# Side-chain swaps in a nanobody against Spore-associated protein A

The target is Spore-associated protein A from Streptosporangiales, possibly a single domain of it.

Target sequence: MRSKRMTAAGAAAVTAASVLTLGAPPANAAGPCGAGYSRIDVYNIGDSFKVGSIELYYNSSNGKNCALTYGTDPGVAGWKQIIMYATDGSTVSVHDDGAYKYYAGPVYLEAKGKCLNLTGGIFSSRSYYRNVKKVHCG

Starting nanobody, numbered sequentially along the chain: QVQLQESGGGLVQPGGSLRLSCAASGSVSSIVNSGWYRQAPGKQRELVAAIFRRGRTYYADSVKGRFTISRDNAKNTVYLQMNSLKPEDTAVYYCTAYDTLDFTEYWGQGTQVTVSS

Co-folded model of the target and the binder:
Amino acid sequence: MRSKRMTAAGAAAVTAASVLTLGAPPANAAGPCGAGYSRIDVYNIGDSFKVGSIELYYNSSNGKNCALTYGTDPGVAGWKQIIMYATDGSTVSVHDDGAYKYYAGPVYLEAKGKCLNLTGGIFSSRSYYRNVKKVHCG
Amino acid sequence: QVQLQESGGGLVQPGGSLRLSCAASGSVSSIVNSGWYRQAPGKQRELVAAIFRRGRTYYADSVKGRFTISRDNAKNTVYLQMNSLKPEDTAVYYCTAYDTLDFTEYWGQGTQVTVSS
Repeated sequence: MRSKRMTAAGAAAVTAASVLTLGAPPANAAGPCGAGYSRIDVYNIGDSFKVGSIELYYNSSNGKNCALTYGTDPGVAGWKQIIMYATDGSTVSVHDDGAYKYYAGPVYLEAKGKCLNLTGGIFSSRSYYRNVKKVHCG
Repeated sequence: QVQLQESGGGLVQPGGSLRLSCAASGSVSSIVNSGWYRQAPGKQRELVAAIFRRGRTYYADSVKGRFTISRDNAKNTVYLQMNSLKPEDTAVYYCTAYDTLDFTEYWGQGTQVTVSS
């Protein structure tokens, strides 16, 4: 007498990330701006709901600021923009924009002794802007 | 301050074409994005097209392949070429410009586009 066998459920592979970096020097786990950059601020984008954020990073070794505009999590392909410039009357600005899934940038600017202005943009059925004026003066 | 003036709206038959213009005046050197919105009666305003400082463009899916946004920086003017017009394109079209000096999105007064027999 043969019993009907239920189809074995496919093995649920519990994938543990098993990569260990034992014995390596303290990793500068490269964030979105690369080694030596630490996140110093986050600014939300959106009206009633968050649709993205600006992340601001700083590297004290080289004096540079780094910024990105992130979209939603999970990512949805769409136009994103990051703009950064110093407030010293300089017209120099750094920009990135495109039809990105996750973020615009990184963009980099040295602004020692100056304040920063930032704009983050998310573009879909409407434009969402976040403006950040005169921050991190120093 | 930035002032925006639209022109080129009107009545057109289905399949026809119109070219909208948006002239910017005032303190225009810090404009980084320009665009066109539209609003049909009883509907929410929607972004139709945008052009960014680096010349890259965005289009709503409903207008891709039919509409083209462009910019003449010497004239501080943004254009929307609208081809193969459909009754669904009937709306008031608003020009916008985003200025990073004062962090303001400026809007024109709007121009009517009507696509009808």

All structures and changes in binding described here come from computation, and none has been checked by experiment.

Round 1. Following R54→G in CDR2 and T100→A in CDR3, the target is predicted to be bound better than by the starting design. R54 lies against target H95 and forms a salt bridge with target D96, whereas glycine only grazes target D97. A100 gives up threonine's packing against target Y85 but keeps the backbone hydrogen bond, which needs no particular side chain. Binder R56 also gains a hydrogen bond to target Y100. Smaller residues may let the loops settle more comfortably, though neither swap can be credited separately. Both enter the working design.

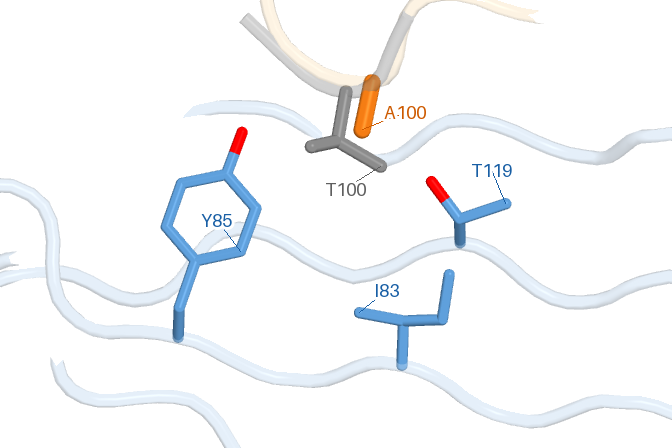
T100→A beside target I83, Y85 and T119, with the old side chain in gray, the new one in orange and target residues in blue. The close-ups each come from a single predicted structure, whose polar contacts are dashed; the text follows the consensus of the predictions, so the two can differ.

Round 2. Once T57→Y and Y58→I are made in CDR2, the binder is expected to grip the target far more loosely than the working design does. T57 only brushes target W79, but Y58 rests against W79 and S124 and hydrogen-bonds to the S124 backbone. The variant has no reliable modelled pose, so its contacts are unknown. Losing Y58's ring and hydroxyl is a plausible cause, although added bulk at 57 could also matter. Neither swap is kept.

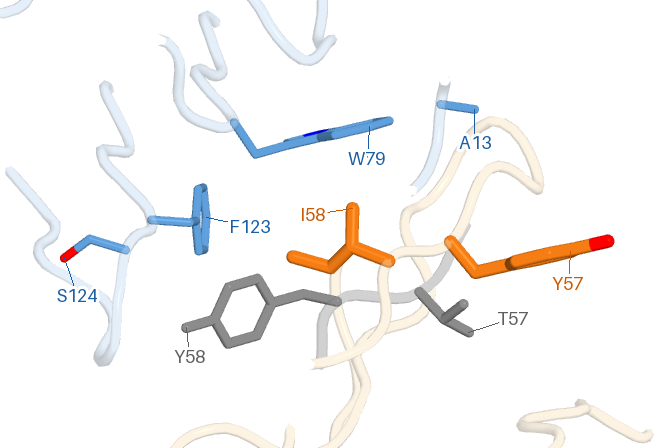
T57→Y and Y58→I near target W79, F123 and S124.

Round 3. The Y98→F, F103→I variant is predicted to be a far weaker binder than the working design. In CDR3, Y98 lies against target T119 and Y129 and hydrogen-bonds to N131, while F103 covers target N117, N131 and K133. The variant cannot be placed with confidence. One swap removes a hydroxyl and the other a flat ring, and either could loosen the hold on these target strands. Both are dropped.

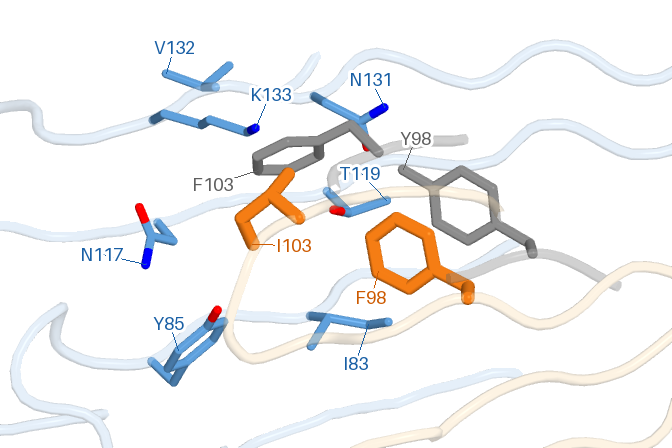
Y98→F and F103→I with target N117, T119, N131 and K133.

Round 4. Swap in Y58→F and Y98→L, and the binder ends up far weaker in the prediction. Phenylalanine keeps the ring at 58 but cannot form a side-chain hydrogen bond to the backbone of target S124. Leucine at 98 offers neither a ring for target Y129 nor a hydroxyl for target N131. No dependable pose emerges to show which loss matters more, and the working design stands.

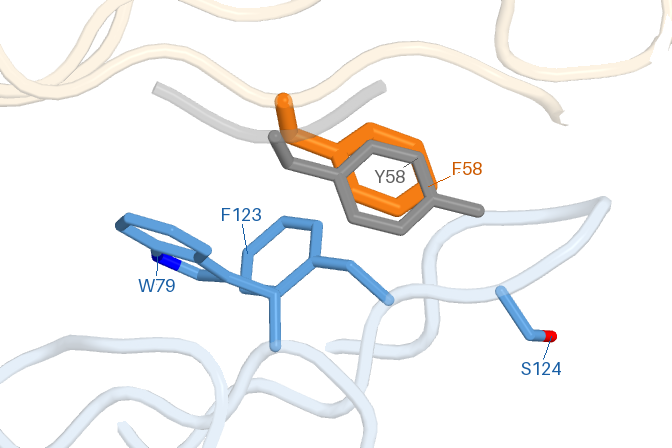
Y58→F beside target W79, F123 and S124.

Round 5. With F52→L and F103→L, the binder is predicted to underperform the working design by a wide margin. F52, in CDR2, sits among target W79, D97 and F123, and F103 spans target N117, N131 and K133. Leucine is also hydrophobic, but it is smaller and lacks a flat face, so it may fill these sites poorly. The variant's placement is uncertain, and both swaps are set aside.

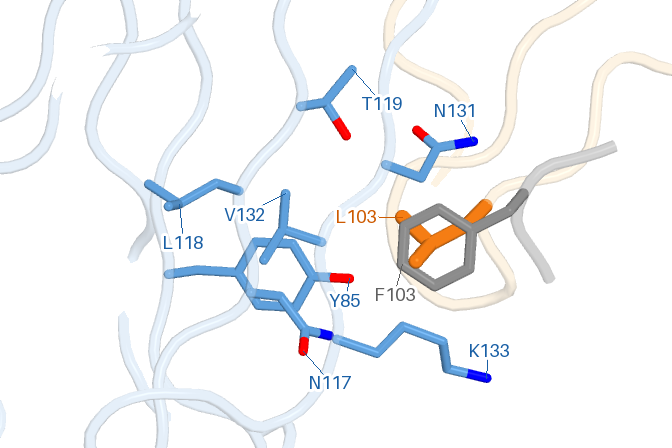
F103→L against the target stretches N117–T119 and N131–K133.

Round 6. Together, F52→Y and Y98→L push predicted binding sharply downward. The first adds a hydroxyl to the ring beside target W79 and F123. The second removes the tyrosine that meets target T119, Y129 and N131. Without a trustworthy pose, this round cannot divide the loss between them, and neither is retained.

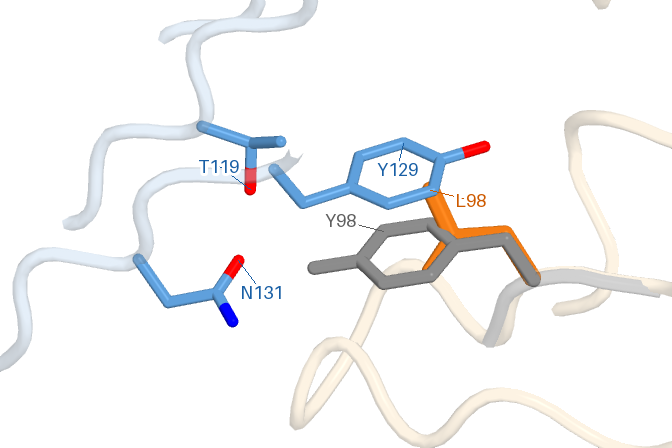
Y98→L near target T119, Y129 and N131, with the variant laid onto the earlier design's pose.

Round 7. Following V28→T and Y58→N, the target is expected to be bound far worse than by the working design. V28, in CDR1, has no lasting contact with the target, so suspicion falls on position 58. Asparagine can form hydrogen bonds, but is probably too short to replace tyrosine against target W79 and S124. The model finds no convincing pose, and the pair is discarded.

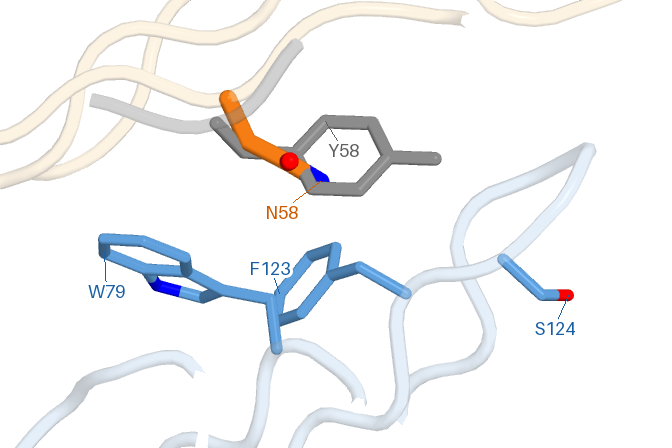
Y58→N with target W79, F123 and S124.

Round 8. Once V28→T and L101→F are made, the binder is predicted to grip the target more tightly than the working design does. T28, like valine, makes no steady contact. In CDR3, F101 lies against target Y85 as leucine does, and binder F103 gains a backbone hydrogen bond to target N131. An aromatic ring may suit the Y85 surface better, though the paired swaps leave this an inference. Both join the working design.

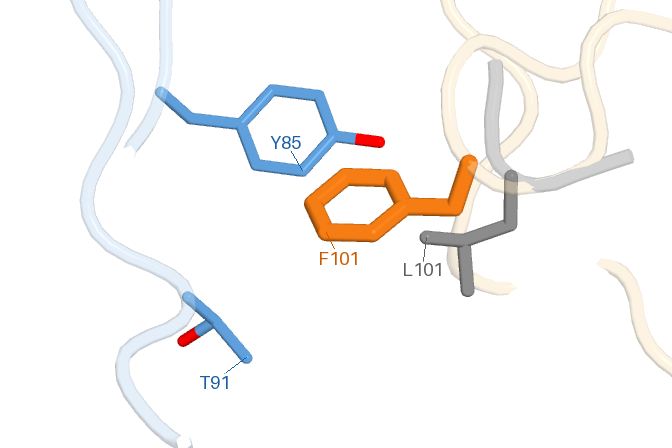
L101→F beside target Y85 and T91.

Round 9. The F52→L, Y58→R variant is computed to be a much weaker binder than the working design. Both original rings touch target W79, with F52 also meeting D97 and F123, and Y58 meeting S124. A smaller aliphatic group and a flexible, charged chain probably cannot reproduce this aromatic cluster. The pose is unresolved, and the working design is unchanged.

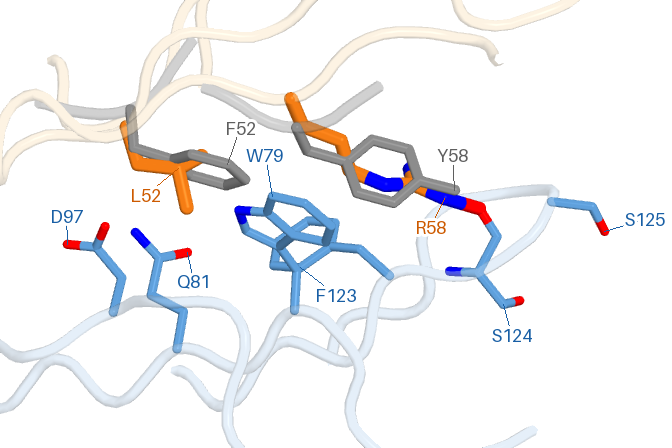
F52→L and Y58→R among target W79, D97, F123 and S124.

Round 10. Swap in F101→Y, and the binder ends up with about the same predicted binding as the working design. Either ring rests against target Y85, and the hydroxyl adds no new contact, suggesting that it is tolerated but unused. F101 stays.

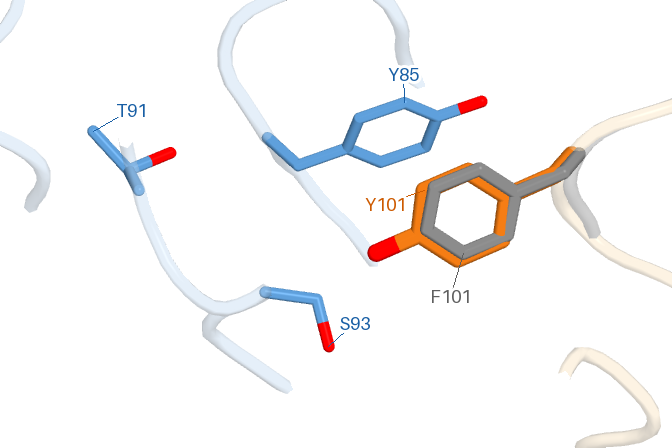
F101→Y near target Y85, T91 and S93.

Round 11. With T57→I and F101→L, the binder is predicted to fall far short of the working design. I57 skims target W79 as threonine does, and L101 still touches target Y85, but binder Y58 loses its packing against target S124. Giving up the ring at 101 may contribute, as may a disturbance of CDR2 by isoleucine. These modest contact changes do not fully explain so large a drop. Neither swap is adopted.

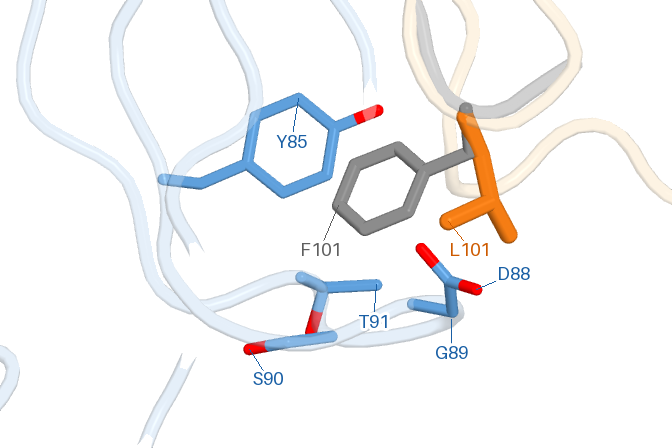
F101→L beside target Y85, S90 and T91.

Round 12. On its own, F52→Y pushes predicted binding steeply downward. The pose becomes unreliable although the only addition is a hydroxyl, which suggests that the site formed by target W79, D97 and F123 fits phenylalanine closely. This swap could also account for round 6, which therefore says little about Y98→L. F52 is retained.

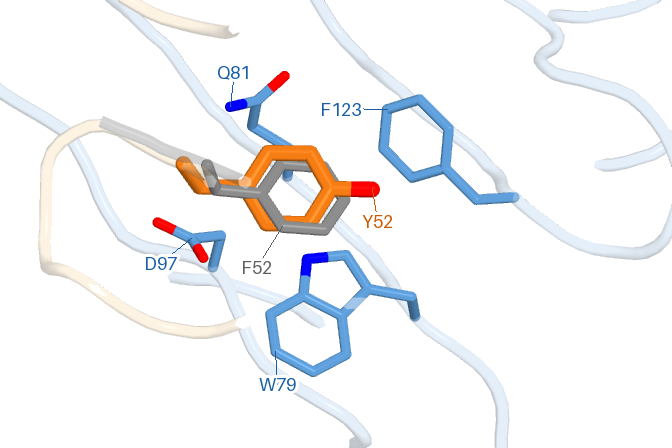
F52→Y among target W79, Q81, D97 and F123.

Round 13. Following F103→N, the target is predicted to be bound far worse than by the working design. F103 lies across target N117, N131 and K133, and its backbone hydrogen-bonds to N131. The variant has no credible pose. Although these neighbours are polar, they seem to favor a broad ring over a small polar group, a reading that also fits the isoleucine and leucine variants. F103 remains.

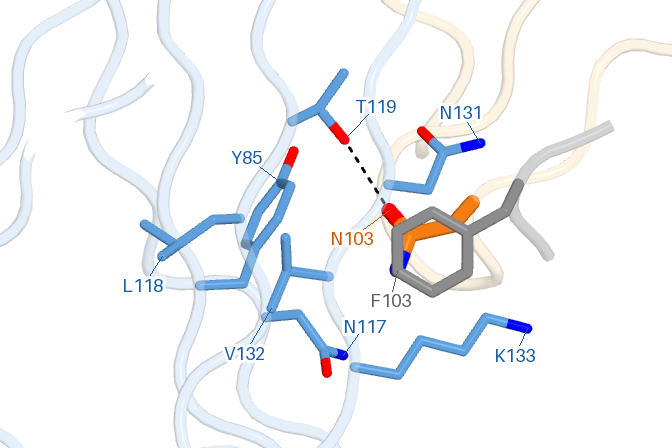
F103→N with target N117, N131 and K133.

Round 14. Once F52→W is made, the binder is expected to grip the target much more loosely than the working design does. Tryptophan is aromatic but probably too bulky for the space among target W79, D97 and F123, and the variant cannot be positioned reliably. With the leucine and tyrosine results, this points to a requirement for shape as well as hydrophobicity. The swap is dropped.

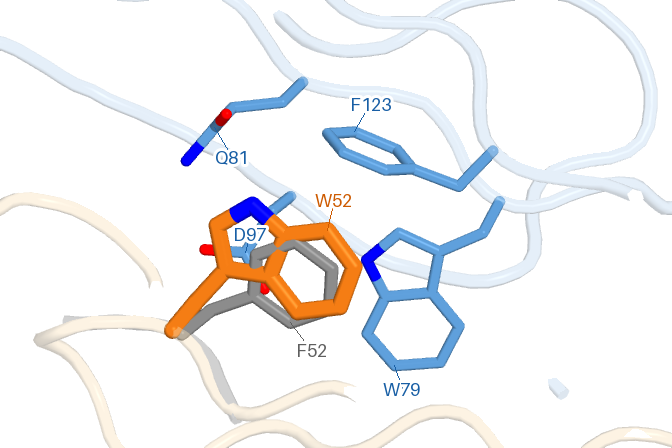
F52→W near target W79, Q81, D97 and F123, with the variant laid onto the earlier design's pose.

Round 15. The V32→F variant is predicted to be a far stronger binder than the working design. In CDR1, valine touches only target I83, whereas phenylalanine also reaches H95. Elsewhere, binder F52 gains contact with target Q81, A100 meets target I83, and F101 forms a backbone hydrogen bond to target Y85. The ring appears to fill spare room over the target's strands and help the other loops seat. The swap is kept.

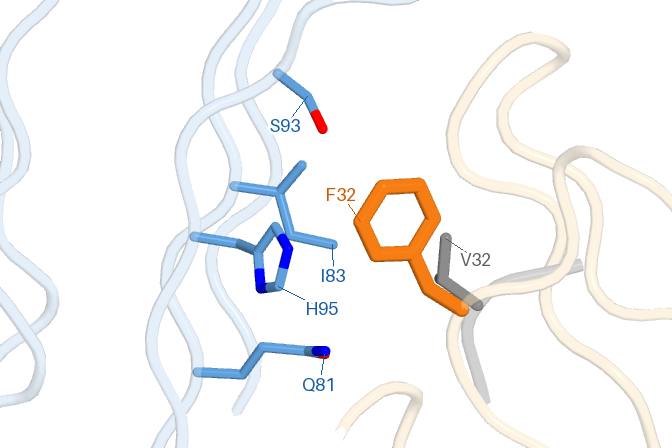
V32→F beside target Q81, I83, S93 and H95.

The best design overall carries V28→T, V32→F, R54→G, T100→A and L101→F. It has a confidently modelled interface and is predicted to bind far better than the starting nanobody.

Final sequence: QVQLQESGGGLVQPGGSLRLSCAASGSTSSIFNSGWYRQAPGKQRELVAAIFRGGRTYYADSVKGRFTISRDNAKNTVYLQMNSLKPEDTAVYYCTAYDAFDFTEYWGQGTQVTVSS

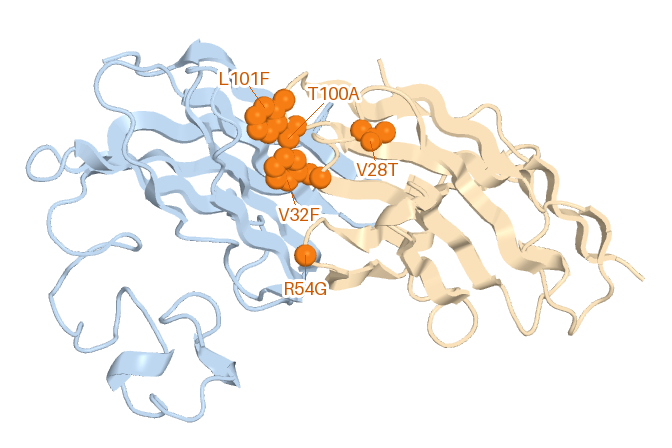
The final complex, with the target in pale blue, the binder in pale orange and side chains that differ from the start as orange spheres.

Against this target, the predictions favor aromatic rings laid across its strands. The clearest preferences are for phenylalanine at binder position 32, over target I83 and H95; at 52, among W79, Q81, D97 and F123; and at 103, across N117, N131 and K133. Position 101 accepts phenylalanine or tyrosine against target Y85. Tyrosines at 58 and 98 combine packing with hydrogen bonds, to the backbone of target S124 and to target T119 and N131 respectively, although neither is ever changed alone. Small residues at 54 and 100 are favored as a pair.

Further modelled hydrogen bonds come from binder residues that are never varied: N33 to target Q81 and Y129, R56 to the D97 backbone and Y100, and framework Y37 and L47 to S127 and the S125 backbone respectively. The predictions argue against enlarging F52 or making F103 small and polar. Less conclusively, they also disfavor aliphatic replacements for the interface rings, removal of the hydroxyls at 58 and 98, and bulkier residues at 57.